Student: The target is phosphatidylethanolamine-binding protein: MALRITSPDFSDGEVIPKKFTCDAQDVSPKLEWKGPPANTESFALIMDDPDAPGGTWVHWVLYDVPADGRELPEKLPSQEQLASGSRQGRNDFGKIGYGGPCPPPGKPHRYFFKLYALDTKLNLKPGVTKADLERTMKSHIVAQAELVGKYGR

The starting minibinder is: NRLLREDYSYEKLSPEEKKAYDELMREFEKVYGSENYYEELLRILRRMAREYREKGKAEFALSVLEFVQRLSKDQYVAQAAVQVKRELEALL

Tutor: Every structure and binding outcome here comes from a prediction, not a measurement.

Student: The binder's Gln69 hydrogen-bonds to the backbone of target Asp92 and rests against Phe93. Could Gln69Met weaken the interaction?

Tutor: Yes, it likely weakens it greatly, and no reliable bound arrangement emerges. Methionine lacks the amide, so the lost hydrogen bond may be responsible.

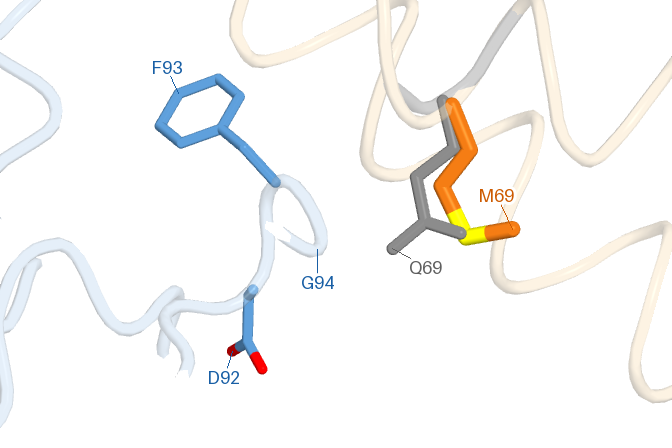
Gln69Met near target Asp92 and Phe93, with the old side chain gray, the new one orange and target residues blue. The close-ups each come from a single predicted structure, whose polar contacts are dashed; the text follows the consensus of the predictions, so the two can differ.

Student: Binder Ala78 lies against the target's Trp57 and Phe93. Is binding gained or reduced with Ala78Glu?

Tutor: Sharply reduced in the prediction, which cannot place this mutant with confidence. A longer, charged side chain probably fits poorly against those aromatic rings.

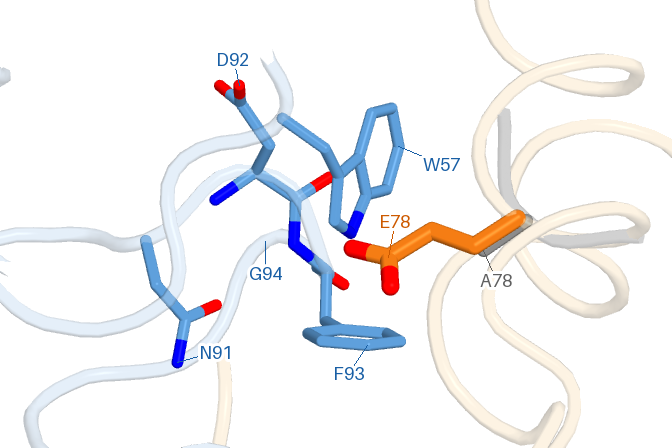
Ala78Glu overlaid on the earlier pose, with target Trp57 and Phe93.

Student: Binder Gln79 touches target Gly54 and Trp57 and hydrogen-bonds to the Gly55 backbone. Can you tell me whether Gln79Tyr improves or worsens binding?

Tutor: It should worsen it considerably. The binding mode becomes uncertain, perhaps because a rigid ring cannot reproduce the flexible amide's bond to that loop.

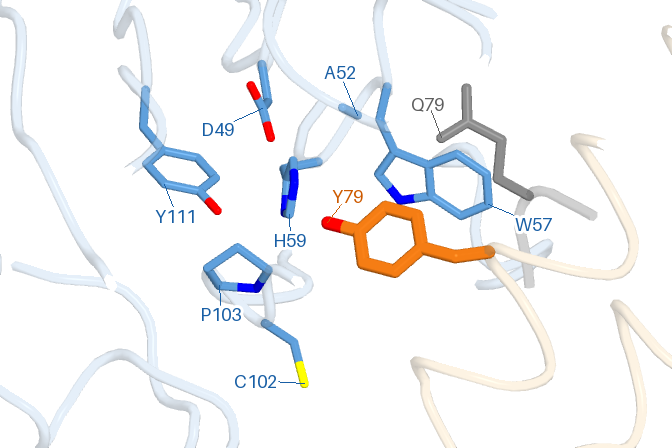
Gln79Tyr with target Asp49, Trp57, His59 and Tyr111.

Student: Binder Gln75 hydrogen-bonds to target Asp49, His59 and Tyr111, touches Trp57 and Phe93, and pairs backbones with Cys102. Could Gln75Phe weaken the interaction?

Tutor: Yes, a large loss is predicted, with no dependable pose. Phenylalanine cannot make those side-chain hydrogen bonds and would probably leave the pocket's polar groups unsatisfied.

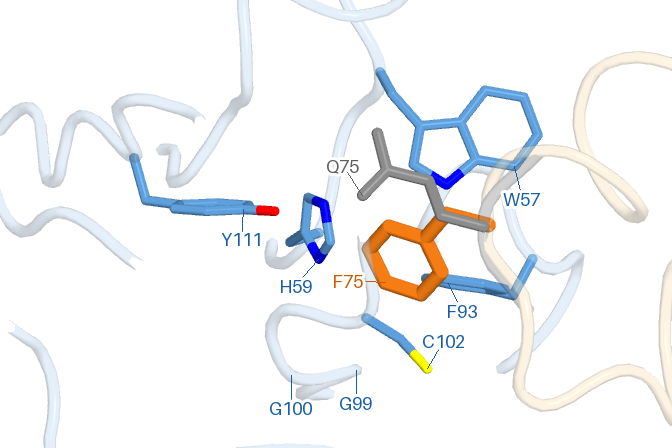
Gln75Phe overlaid on the earlier pose, with target Trp57, His59 and Tyr111.

Student: Binder Arg70 hydrogen-bonds with target Gly94 and Lys95, near the like-charged Arg90. Binder Lys73 touches target Cys22, while binder Tyr76 meets target Pro53 and Pro104 and hydrogen-bonds to His109. Is binding gained or reduced with Arg70Leu, Lys73Phe and Tyr76Phe together?

Tutor: Predicted binding is much reduced, and the placement is unclear. All three substitutions remove polar groups, which may matter, but none can be blamed individually.

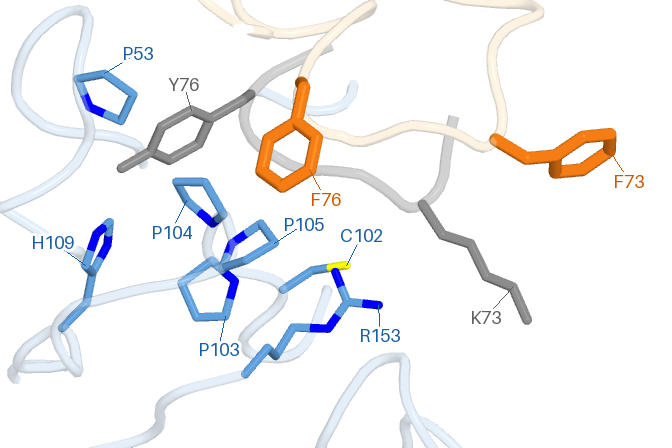
Tyr76Phe and Lys73Phe with target Pro53, Cys102, Pro104 and His109.

Student: Tyr32, in a binder loop, leans on target Pro105. Does Tyr32Gln improve or worsen binding?

Tutor: It is expected to worsen it, leaving no trustworthy pose. Aromatic rings stack well on proline, and glutamine is probably a poor replacement for that flat surface.

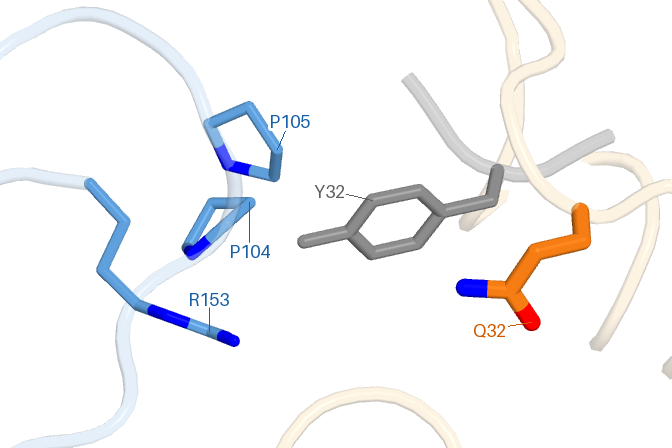
Tyr32Gln with target Pro104, Pro105 and Arg153.

Student: Back at binder Ala78, beside target Trp57 and Phe93, could Ala78Phe weaken the interaction?

Tutor: Yes, likely by a lot, and the complex is again poorly defined. Since both a charged and a hydrophobic replacement fare badly, limited room is the simplest inference.

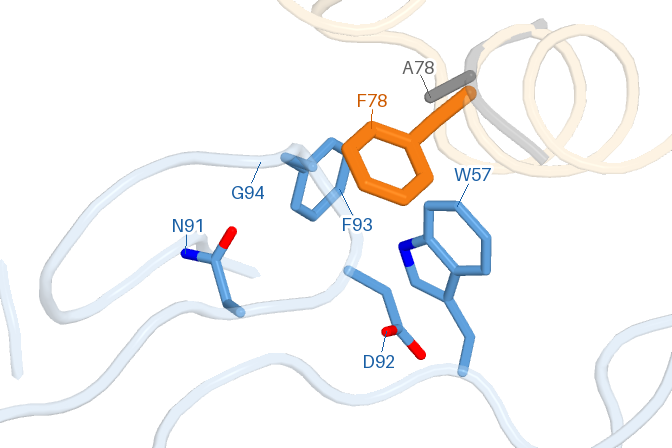
Ala78Phe overlaid on the earlier pose, with target Trp57 and Phe93.

Student: The binder's loop residue Asp74 only grazes target Cys102. Is binding gained or reduced with Asp74Lys?

Tutor: Reduced, by prediction, with no settled pose. So slight a contact doesn't explain it, though aspartate may stabilize the start of the following helix. The starting design remains the running best.

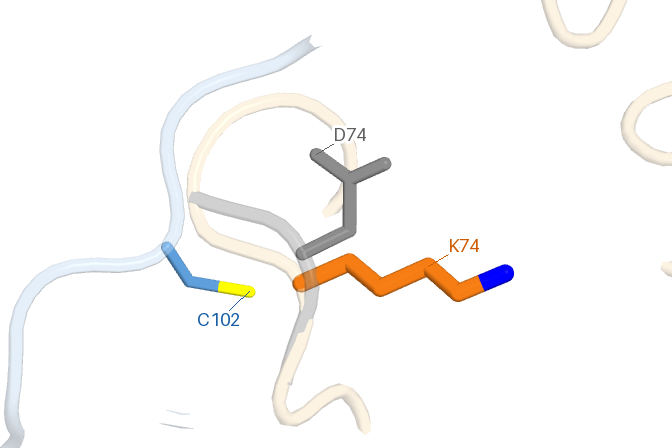
Asp74Lys with target Cys102.

Student: Binder Glu51 has no steady contact, Ser72 brushes target Phe93, and binder Gln75 bonds to target Asp49, His59 and Tyr111. Can you tell me whether combining Glu51Lys, Ser72Phe and Gln75Glu improves or worsens binding?

Tutor: It greatly improves predicted binding, and all three enter the running best. Lys51 makes no lasting contact, and Phe72 still only brushes Phe93. Glu75 hydrogen-bonds to target His59 and Tyr111 and adds a bond to the Cys102 backbone, despite the nearby negative Asp49. Binder Gln79 also gains contacts with target Pro53 and the Gly54 backbone. Glutamate may suit the pocket's hydrogen-bond donors, but this mutant alone cannot assign credit.

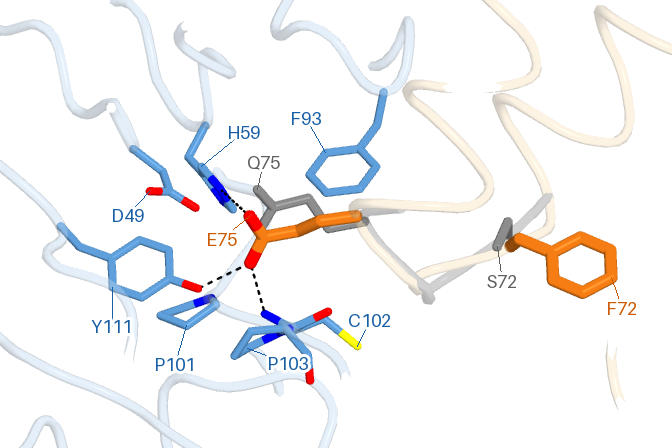
Gln75Glu and Ser72Phe with target Asp49, His59, Phe93, Cys102 and Tyr111.

Student: Tyr8, in the binder's first helix, has no persistent target contact. Could Tyr8Ala weaken the interaction?

Tutor: Unlikely; it should strengthen it, so it is carried forward. Ala8 has no steady contact either, but binder Arg2 now makes a backbone hydrogen bond to target Arg153, and binder Leu4 meets target Cys22. Removing the ring may let the binder's N-terminus settle closer.

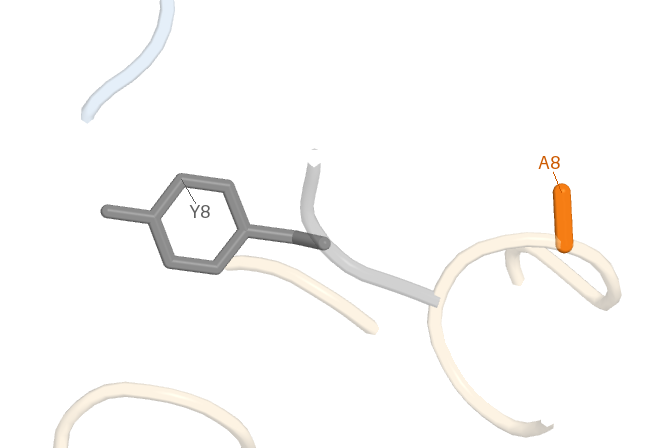
Tyr8Ala, with no target residue close enough to be drawn.

Student: Given that backbone bond from binder Arg2 to target Arg153, is binding gained or reduced with Arg2Leu?

Tutor: Neither; predicted binding is about the same, and the running best keeps arginine. Leu2 only skims Arg153, suggesting the bond contributes little, though binder Arg70 also loses its closeness to the like-charged target Arg90, which might compensate.

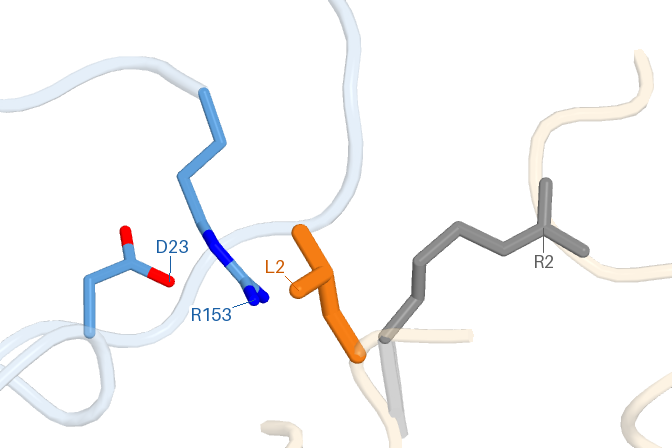
Arg2Leu with target Asp23 and Arg153.

Student: Binder Tyr38 sits against target Pro53. Can you tell me whether Tyr38Arg improves or worsens binding?

Tutor: It should worsen it severely, with no convincing bound structure. A flexible, charged side chain probably covers the nonpolar proline less well than a ring does.

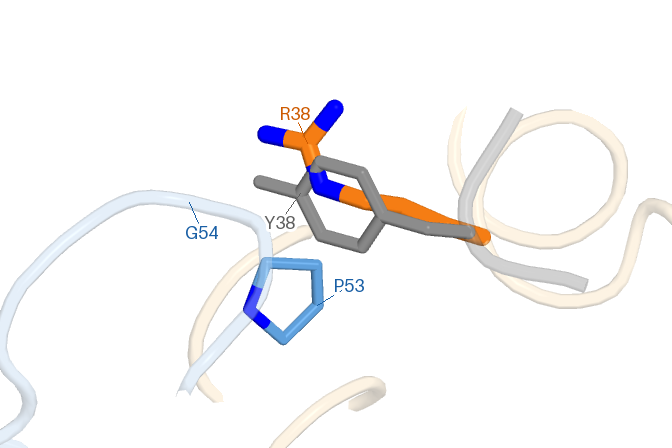
Tyr38Arg with target Pro53 and Gly54.

Student: Binder Tyr76 contacts target Pro53 and Pro104, and both touches and hydrogen-bonds to His109. Could Tyr76Met weaken the interaction?

Tutor: Yes, it likely weakens it. Methionine keeps both prolines but loses His109, and a hydrogen bond from binder Tyr32 to target Arg153 also disappears. Hydrophobic contact alone seems not to replace tyrosine here.

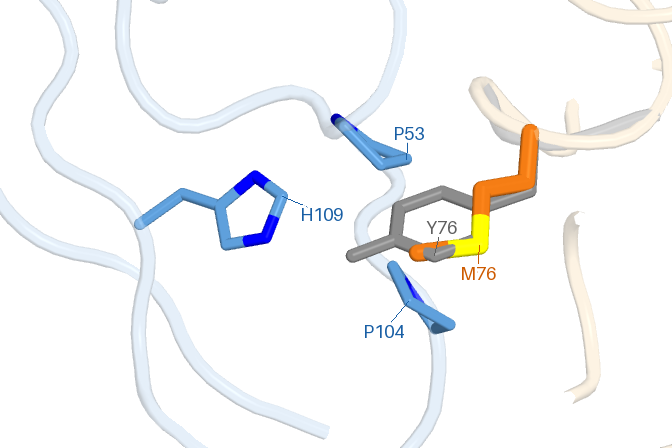
Tyr76Met with target Pro53, Pro104 and His109.

Student: In the running best, binder Lys73 touches target Cys22 and forms a salt bridge with Asp26. Is binding gained or reduced with Lys73Leu?

Tutor: Heavily reduced, as modelled. Leucine loses both contacts and just grazes target Cys102. Binder Arg2 and Tyr32 also let go of target Arg153, and binder Leu4 leaves Cys22. The salt bridge may hold this whole edge of the interface in place.

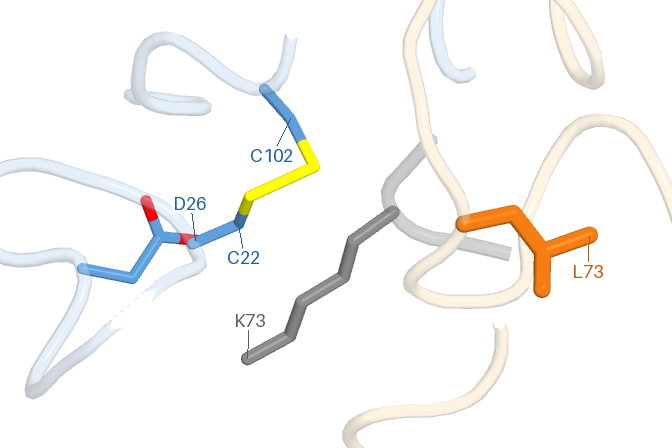
Lys73Leu with target Cys22, Asp26 and Cys102.

Student: Binder Leu4 rests on target Cys22. Does Leu4Val improve or worsen binding?

Tutor: It is predicted to improve it, and joins the running best. Val4 touches both Cys22 and Cys102 of the target, so its shorter, branched shape may nestle better against them.

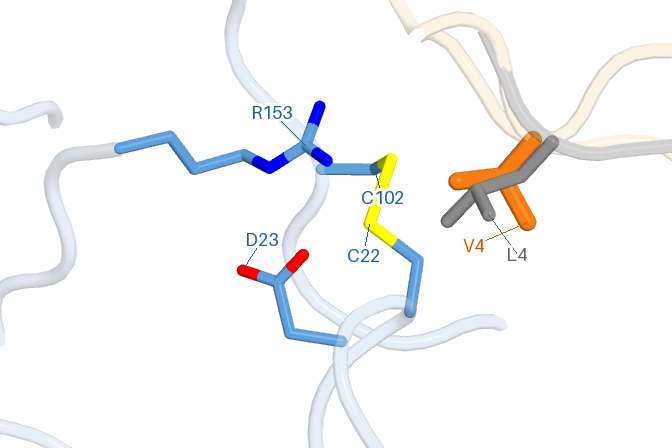
Leu4Val with target Cys22 and Cys102.

Student: Binder Glu6 forms a salt bridge with target Lys95. Could Glu6Lys weaken the interaction?

Tutor: Yes, it likely does. Lys6 finds no steady partner. Binder Asp7 takes over Lys95, binder Arg5 replaces Lys73 at target Asp26, and binder Val4 loses target Cys22. The charge reversal seems to rearrange the loop, and the new salt bridges apparently don't repay the cost.

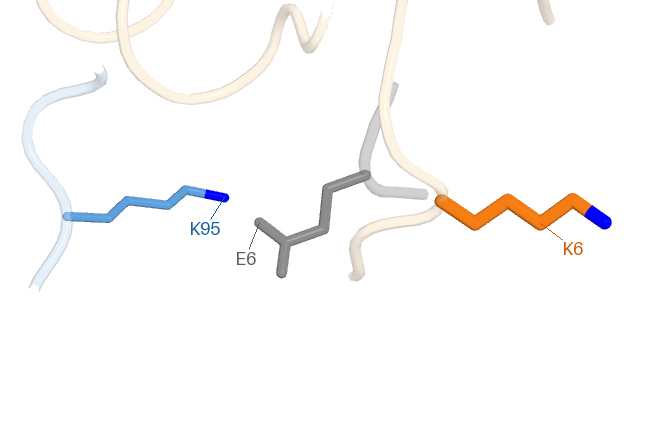
Glu6Lys with target Lys95.

Student: Binder Tyr32 now both leans on target Pro105 and hydrogen-bonds to Arg153. Is binding gained or reduced with Tyr32Glu?

Tutor: Greatly reduced, according to the prediction. Glutamate could in principle pair with arginine, yet it holds no stable contact. As with glutamine here, losing the ring against proline is a plausible cause.

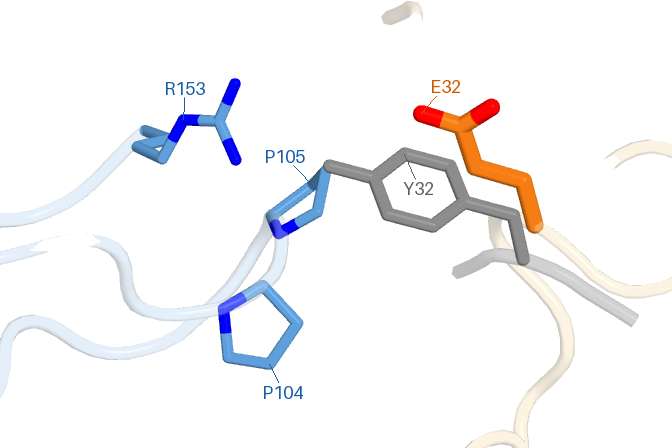
Tyr32Glu with target Pro104, Pro105 and Arg153.

Student: Binder Glu75 bonds to target His59, Tyr111 and the Cys102 backbone, close to the negative Asp49. Can you tell me whether reverting it with Glu75Gln improves or worsens binding?

Tutor: It worsens predicted binding, which isolates a benefit from glutamate. Glutamine keeps those bonds and adds one to Asp49, while binder Gln79 loses its bond to the target's Gly54 backbone, so the contacts don't fully explain it. The pocket may prefer a negative charge.

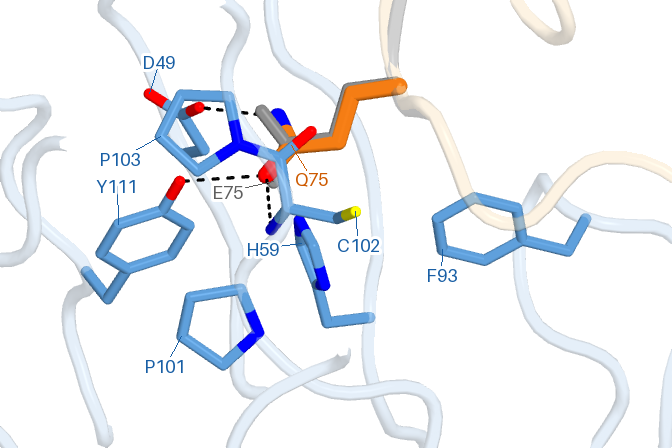
Glu75Gln with target Asp49, His59, Cys102 and Tyr111.

Student: Which design comes out best overall?

Tutor: The one carrying Leu4Val, Tyr8Ala, Glu51Lys, Ser72Phe and Gln75Glu, predicted to bind far better than the start: NRLVREDASYEKLSPEEKKAYDELMREFEKVYGSENYYEELLRILRRMARKYREKGKAEFALSVLEFVQRLFKDEYVAQAAVQVKRELEALL

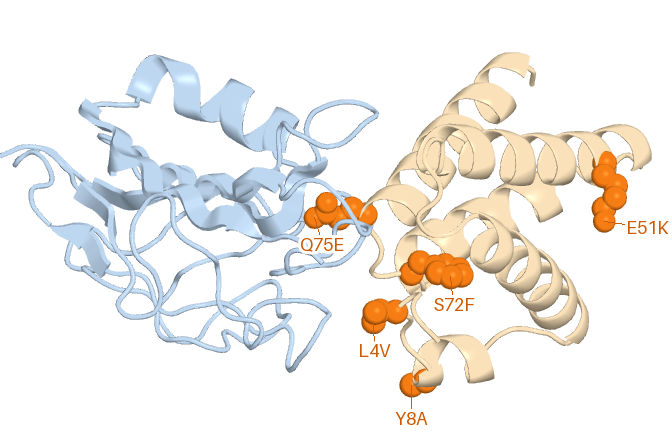
The final complex, with the target pale blue, the binder pale orange and side chains that differ from the start as orange spheres.

Student: What does this target want from a binder?

Tutor: The predictions favor a helix that places glutamate at binder position 75 against target His59, Tyr111 and the Cys102 backbone. Around it, they favor a small Ala78 against target Trp57 and Phe93, Tyr76 reaching target His109, and glutamines at 69 and 79 bonding to the target's backbone.

Farther out, they favor binder tyrosines at 32 and 38 on target prolines, a compact Val4 against the target's cysteines, and salt bridges from binder Lys73 and Glu6 to target Asp26 and Lys95, respectively. Binder Ala8 and Asp74 are preferred despite little or no direct contact, while the separate value of Lys51 and Phe72 is unknown.

They disfavor bulk at binder position 78, losing the rings that cover prolines, reversing the charge at 6 or 74, and trading the central hydrogen bonds or the Lys73 salt bridge for hydrophobic side chains.